A tyrosine stood in a loop of the target, an AMP-binding enzyme from Campylobacter upsaliensis, just after a pair of prolines. The binder was an antibody Fv whose starting model gathered several side chains around that ring. All structures and binding effects here were predicted by computer, and none was measured.

Target sequence: ELGEIEAVLNSHEKIKNSACIFKDDKLIAFYESEEELDLKGFCKQKLPPYMIASSFVRVEKFTLNANGKIDRKILSERA

Starting design: VH: EVQLLESGGGLVQPGGSLRLSCAASGFTFSDYAMAWVRQAPGKGLEWVSLLSKDSILKYYADSVKGRFTISRDNSKNTLFLQMNRLRVEDTAVYFCVRDNEEIGGSFDLWGRGTLVTVSS VL: DIQMTQSPSTLSASVGDRVTMTCRASQTVEGYLAWYQQKPGKAPKLLIYQASTLQSGIPSRFSGSGSGTEFTLTISSLQPDDVATYYCQQYDDGFTFGLGTKVEIK

Here is the predicted structure of the unmutated complex.
Amino acid sequence: ELGEIEAVLNSHEKIKNSACIFKDDKLIAFYESEEELDLKGFCKQKLPPYMIASSFVRVEKFTLNANGKIDRKILSERA
Amino acid sequence: EVQLLESGGGLVQPGGSLRLSCAASGFTFSDYAMAWVRQAPGKGLEWVSLLSKDSILKYYADSVKGRFTISRDNSKNTLFLQMNRLRVEDTAVYFCVRDNEEIGGSFDLWGRGTLVTVSS
Amino acid sequence: DIQMTQSPSTLSASVGDRVTMTCRASQTVEGYLAWYQQKPGKAPKLLIYQASTLQSGIPSRFSGSGSGTEFTLTISSLQPDDVATYYCQQYDDGFTFGLGTKVEIK
């Protein structure tokens, strides 16, 4: 499910990478982009409404863990 | 045959607990989000909870939040609803429902329902 | 929360009549609206999703229309088998059902 959301976000030409966190009954999407984007409508074209993030948070660059993957623990702490 | 079969309903006193089960057959259960919808006797339909196929997204109606827990076991094709601190207002037939694969949020397969009665 | 108001509460019509019923949302739900049929003692059955898409296996006399806040379910020629209660459901923000329209044969 989160991977499906991230795949849709990553299909956006201005998004370099993305990571979703589900915490406290809220879905939050972090996206790596050089600019703020209005992503709700974009995601609605490809995903059901309950898979649309309640907020979209831009980051300039994701922090990576020891395995070279996005560090979701740091993102969960920000959420 | 494609079907959903609920079980675990019954009579319980206020403050008690019940665990509902829903056995799925005839389709690939792990490909679908699943939900519970309830109907009080003589009343309309009320959505209760939805669980994504990987159990990461869990949504609850405000009226049950903190008291009910939705879960699934994809290896057993089974959806569950743990209901704690039951109230008279929770009295209803509980339907297990499958999320529509076309565009999720509508429910294209319904079980027959299991009755939960909360009464002193 | 998005409230769904269905009208009329009860509808009586003759076999063969064209029947319409409405569902209004308290705010736009775009096209995220479904219609269900429920017969007494039975589970609901999905008729229409995405406002106007007919579910597989549903007779073509059923159709849905509308967008935003106002939606209509139409039965082009009422049959005895259509005696039931009909519910609309929005799924744009949360999941909310209307209170139903009961259809009877007079």

Numbering runs sequentially along each chain, with no antibody scheme. Residues marked heavy or light are the binder's, and unmarked ones are the target's. Each step was made on the reference, the best design up to that point, and compared with it.

The first step swapped heavy Glu101 to Asn and heavy Glu102 to Ser, in CDR-H3, where neither glutamate had a steady target contact. The design came out ahead in the prediction and became the reference. The new residues made no steady contact either. Shedding negative charge may have suited a site bearing Glu1, Glu4 and Asp25, but the contacts offered no explanation.

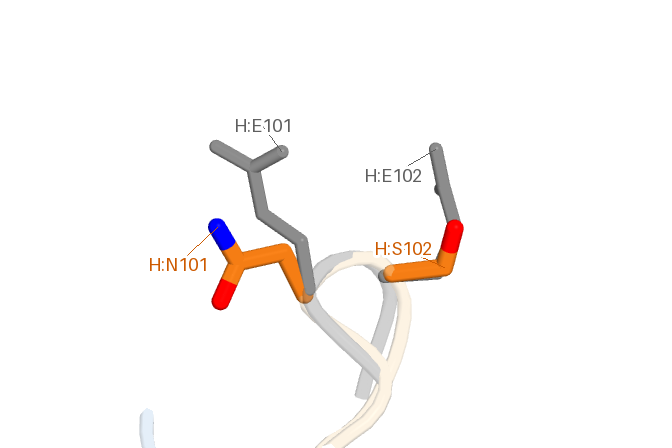
Heavy Glu101 to Asn and Glu102 to Ser, with old side chains gray and new ones orange; target residues, blue in the close-ups, are too distant to appear here. Only one of the repeated predictions is pictured each time, with dashes for its possible hydrogen bonds; some don't hold up in repeat predictions, and the text doesn't count them.

Next came heavy Ala33 to Leu and light Asp92 to Glu. The alanine had grazed the loop tyrosine, Tyr50, and the aspartate had formed a salt bridge with Lys44. Predicted affinity fell sharply, and the complex could not be modelled with confidence. Leucine may have crowded Tyr50, or the longer acid may have fitted poorly beside Lys44.

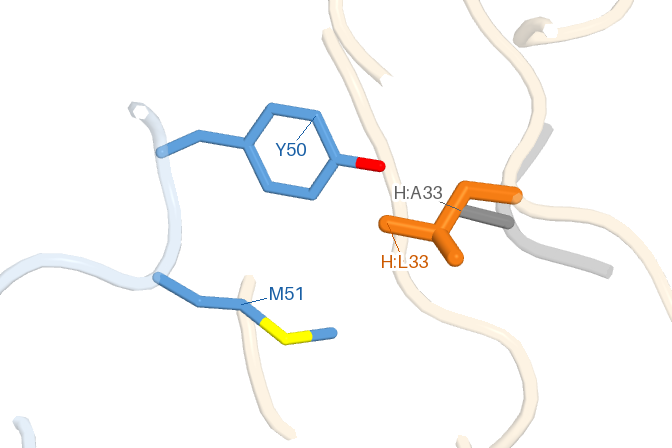
Heavy Ala33 to Leu, beside target Tyr50 and Met51.

Step 3 combined heavy Ile103 to Leu, heavy Ser106 to Val and light Gln55 to His, all at positions without steady target contact. The result was far less likely to bind, by the model. Heavy Leu103 only brushed Pro48 and Pro49, while heavy Asp99 and light Phe95 lost their hold on Tyr50. An indirect change in CDR-H3 shape was a possible cause.

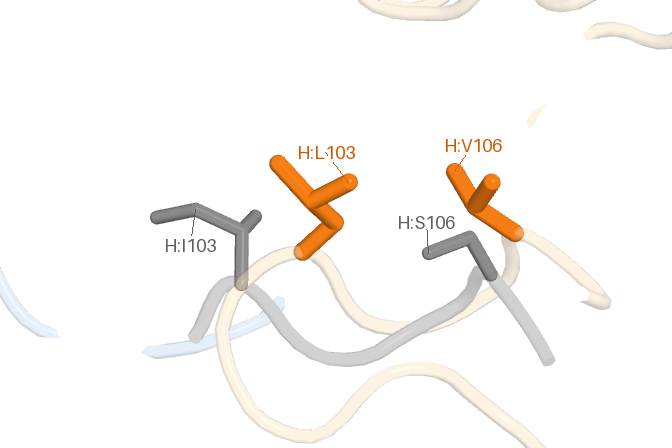
Heavy Ile103 to Leu and Ser106 to Val, with no target residue close enough to draw.

Heavy Leu50 lay against Tyr50, and light Tyr91 against Pro49. Step 4 swapped heavy Leu50 to Ile and light Tyr91 to Arg, and came out far behind in the prediction. Isoleucine still met Tyr50, but arginine hardly reached Pro49, and heavy Asp99 and light Phe95 again parted from Tyr50. A charged group was probably a poor partner for the nonpolar proline ring.

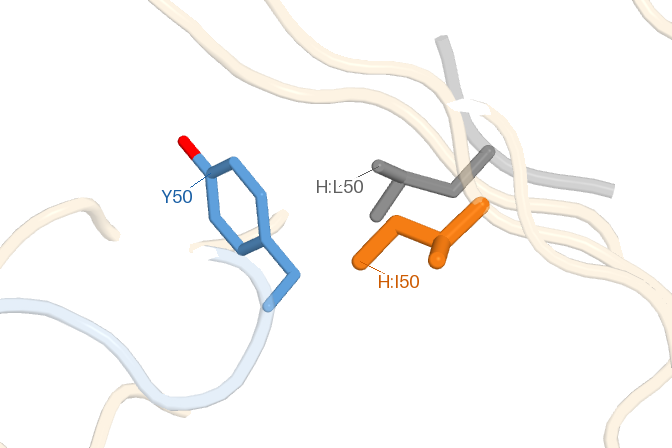
Heavy Leu50 to Ile, next to target Tyr50.

Step 5 revisited both positions with heavy Leu50 to Phe and light Tyr91 to Phe, adding light Tyr32 to Trp in CDR-L1, where the tyrosine had rested on Lys44 and Pro49. Predicted affinity fell. Both phenylalanines kept the existing partners, but tryptophan retained only Pro49. Tyr50 also lost its packing with heavy Tyr59 and its hydrogen bond with heavy Asp99, suggesting that the bulkier rings had disturbed the fit.

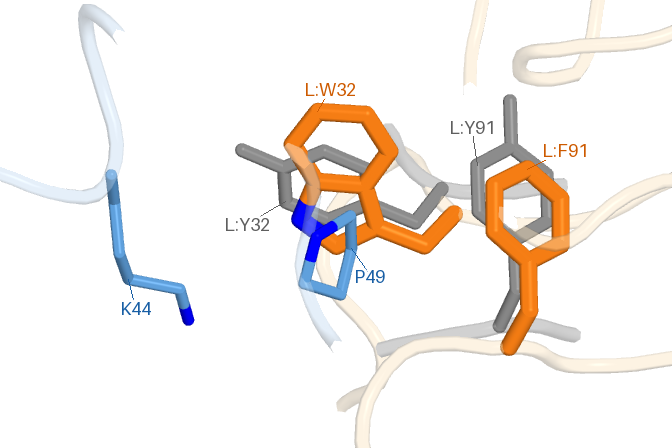
Light Tyr32 to Trp and Tyr91 to Phe, with target Lys44 and Pro49.

In step 6 the swaps were heavy Leu57 to Phe and heavy Gly105 to Phe. The leucine had leaned on Phe22, in a target strand, and the glycine had just reached Tyr50. The model rated binding far less likely and gave no reliable pose. Either ring may have lacked room, especially the one replacing a glycine.

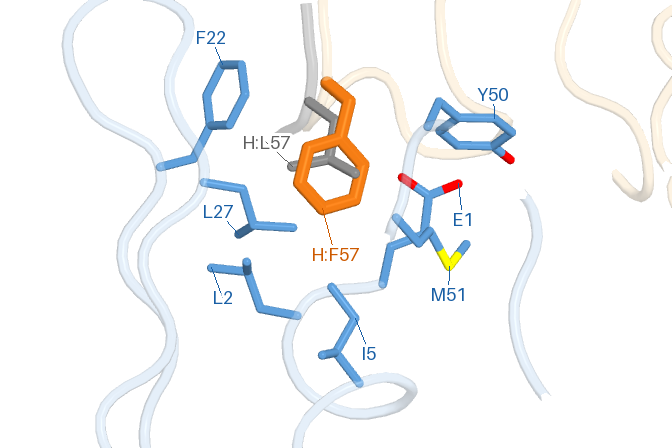
Heavy Leu57 to Phe, among target Glu1, Leu2, Ile5, Phe22, Leu27, Tyr50 and Met51.

Step 7 made heavy Lys53 to Gln, heavy Tyr59 to Ile and light Phe95 to Arg. The lysine had paired with Glu4, both aromatics had packed against Tyr50, and heavy Tyr59 had also touched Phe22 and hydrogen-bonded to the Tyr50 backbone. Predicted affinity dropped steeply. No trustworthy arrangement emerged, plausibly because a salt bridge and much of the aromatic wall around Tyr50 had been removed together.

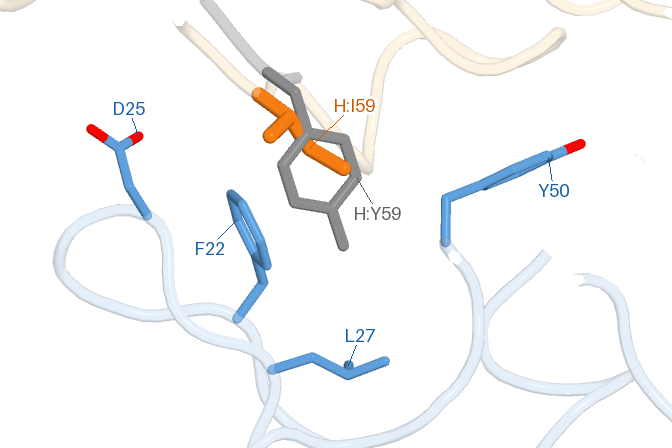
Heavy Tyr59 to Ile, near target Phe22, Asp25, Leu27 and Tyr50.

Heavy Asp99 to Val, heavy Asn100 to Thr and light Gln55 to His made up step 8. Only the aspartate had been in steady contact, packing against Tyr50 and hydrogen-bonding to it. This design was more likely to bind, by the model, and became the reference. Valine merely grazed Tyr50, the other new residues stayed clear, and light Phe95 loosened from the ring, so contacts did not explain the gain. The aspartate's hydrogen bond was evidently dispensable, perhaps because burying a charge had offset its value.

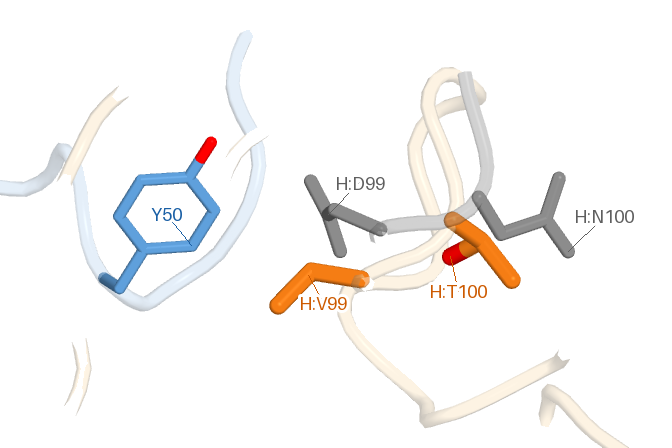
Heavy Asp99 to Val and Asn100 to Thr, by target Tyr50.

Step 9 tried heavy Leu50 to Phe, heavy Ser52 to Asn and light Tyr32 to His. The heavy residues had touched Tyr50 and Glu1 respectively, while the tyrosine had covered Lys44 and Pro49 and hydrogen-bonded to the Lys44 backbone. The prediction put the design far behind. Asparagine gained a hydrogen bond to Glu1, but histidine kept only Pro49, and heavy Ala33 lost its packing on Tyr50. Histidine was probably too short to stand in for the tyrosine's hydroxyl.

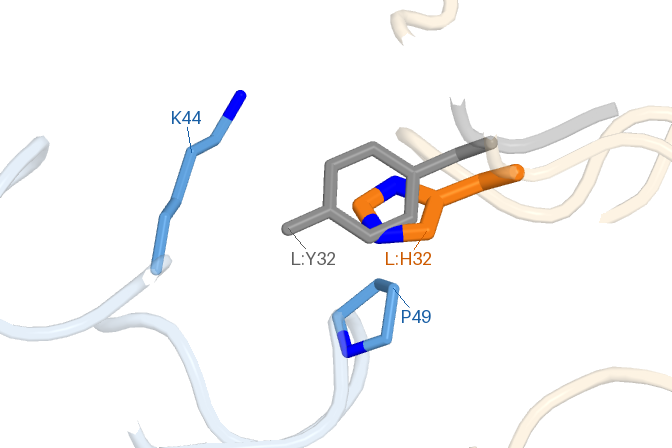
Light Tyr32 to His, with target Lys44 and Pro49.

Step 10 swapped heavy Asp54 to Asn and light Asp92 to Gly. The former had hydrogen-bonded to the Glu1 backbone despite their like charges, and the latter had paired with Lys44. Predicted affinity declined. Heavy Asn54 still bonded to Glu1, through its own backbone, while glycine only skimmed Pro49. Losing the salt bridge likely outweighed any relief from repulsion.

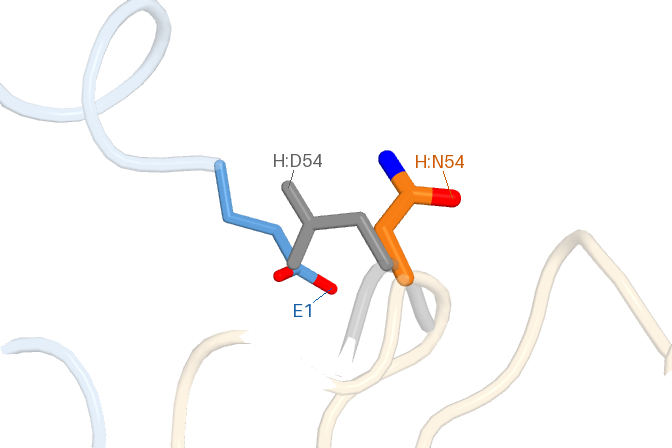
Heavy Asp54 to Asn, beside target Glu1.

Heavy Ser52 to Ile and light Phe95 to Thr followed in step 11, where the serine had sat against Glu1 and the phenylalanine had lightly touched Tyr50. Binding became much less likely, by the model. Isoleucine packed on Tyr50 instead of Glu1, threonine made no steady contact, and heavy Leu57 picked up Leu2 and Leu27. The added nonpolar contacts may have reflected a displaced fit.

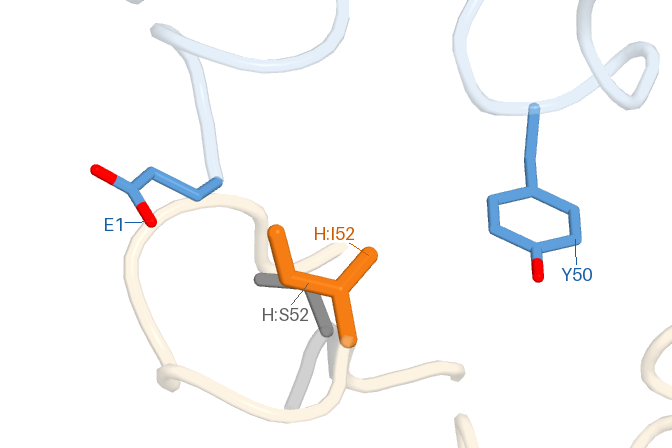
Heavy Ser52 to Ile, with target Glu1 and Tyr50.

Step 12 paired heavy Ile103 to Leu with light Tyr91 to Met. The isoleucine had skirted Pro48 and Pro49, and the tyrosine had packed on Pro49. Predicted affinity rose, and both swaps entered the reference. Methionine kept Pro49, while leucine had no steady contact. Heavy Val99 now packed on Tyr50, and heavy Asn101 lay against Pro48 and hydrogen-bonded to Tyr50. Flexible methionine may have let CDR-H3 settle closer, though neither swap was tested alone. With leucine here and light His55 both in improved designs, suspicion for step 3 shifted toward heavy Val106.

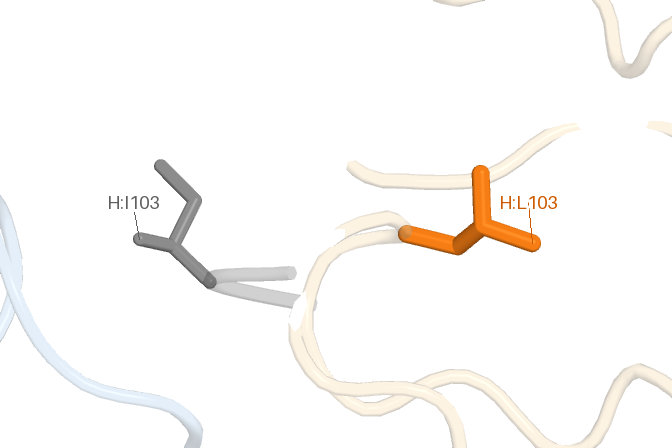
Heavy Ile103 to Leu, with the old binder laid onto the new pose and no target residue near enough to draw.

Step 13 brought heavy Leu50 to Phe, heavy Asn101 to Val and light Tyr32 to Ile. Both heavy residues had contacted Tyr50, the asparagine also meeting Pro48. The tyrosine by then spanned Lys44, Pro48, Pro49 and Ile52, and hydrogen-bonded to the backbones of Lys44 and Leu47. The design came out far behind in the prediction. Valine kept the packing without the hydrogen bond, isoleucine held only Pro49, and heavy Ala33, Tyr59 and Val99 stopped packing on Tyr50. Lost polar anchors and crowding by phenylalanine could each have contributed.

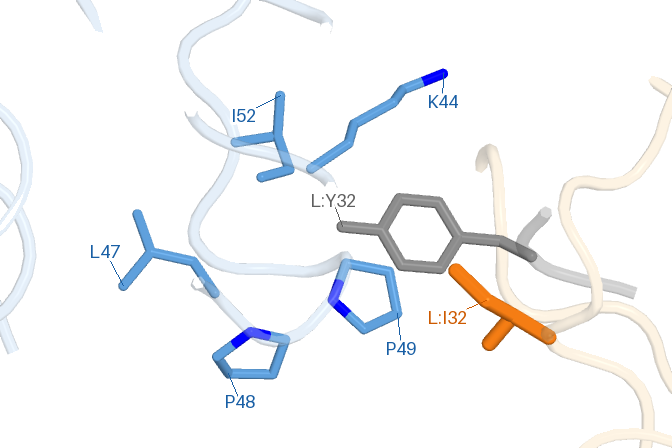
Light Tyr32 to Ile, with target Lys44, Leu47, Pro48, Pro49 and Ile52.

In step 14 the swaps were heavy Tyr59 to Phe, heavy Asn101 to Glu and heavy Gly105 to Asn. The tyrosine had packed on Phe22 and Tyr50, the asparagine on Pro48 and Tyr50, and both had hydrogen-bonded to Tyr50. The glycine had brushed the prolines. Predicted affinity plunged, leaving no dependable pose. The missing hydroxyl, the restored charge and a side chain in glycine's place were all plausible causes.

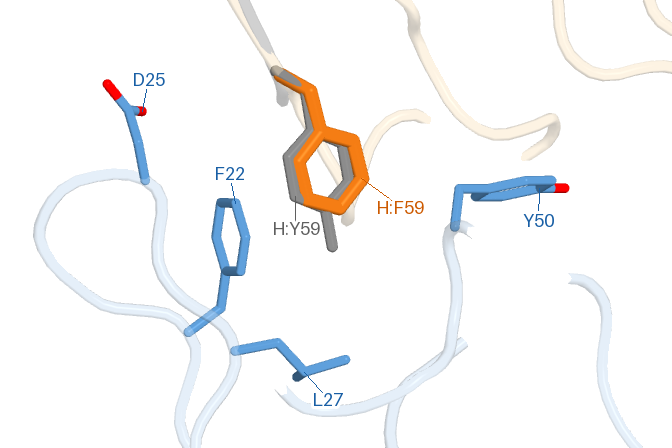
Heavy Tyr59 to Phe, near target Phe22, Asp25, Leu27 and Tyr50.

Step 15 swapped heavy Leu50 to Ala and light Tyr32 to Ile, replacing a partner of Tyr50 and the ring that stretched from Lys44 to Ile52. By the model, the result was far less likely to bind. Alanine fell short of Tyr50, and isoleucine again kept only Pro49. The smaller side chains probably left gaps, and neither could supply the lost hydrogen bonds.

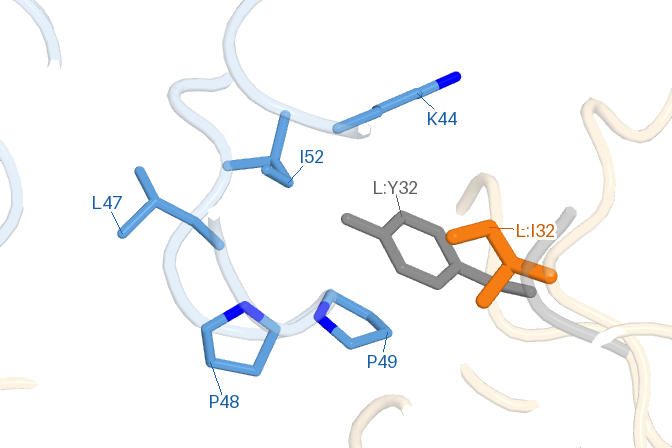
Light Tyr32 to Ile, facing target Lys44, Leu47, Pro48, Pro49 and Ile52.

The best design overall came from step 12, with a confidently modelled interface and predicted affinity far above the start. It carried heavy Val99, Thr100, Asn101, Ser102 and Leu103, along with light His55 and Met91.

Final design: VH: EVQLLESGGGLVQPGGSLRLSCAASGFTFSDYAMAWVRQAPGKGLEWVSLLSKDSILKYYADSVKGRFTISRDNSKNTLFLQMNRLRVEDTAVYFCVRVTNSLGGSFDLWGRGTLVTVSS VL: DIQMTQSPSTLSASVGDRVTMTCRASQTVEGYLAWYQQKPGKAPKLLIYQASTLHSGIPSRFSGSGSGTEFTLTISSLQPDDVATYYCQQMDDGFTFGLGTKVEIK

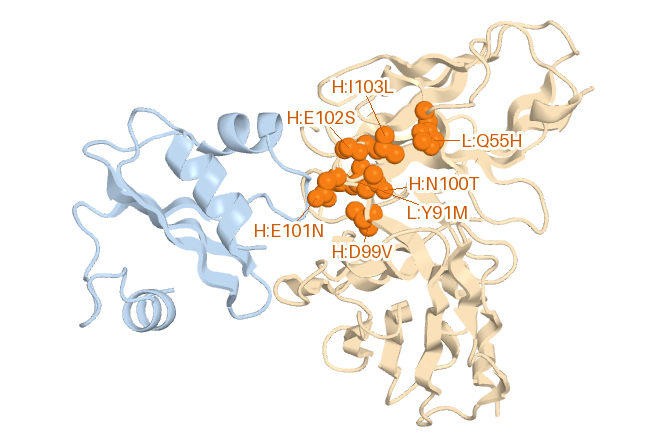
The whole final complex, with the target pale blue, the binder pale orange and side chains that differ from the start as orange spheres.

The predictions favored a snug, uncharged enclosure for Tyr50, built from heavy Ala33, Leu50, Leu57 and Val99 and light Phe95, with hydrogen bonds from heavy Tyr59 and Asn101. Heavy Leu57 and Tyr59 also covered Phe22. Along the prolines, the model preferred nonpolar methionine at light 91 and tyrosine at light 32, whose ring packed broadly while its hydroxyl could reach the target backbone. Lys44 was best met by acids, light Glu30 and Asp92.

Designs fared worse in the predictions when they resized the residues around Tyr50, put arginine beside that ring or Pro49, replaced light Tyr32 or heavy Tyr59, or filled the space at heavy Gly105. Every step changed several residues together, so these preferences remained inferences from combinations.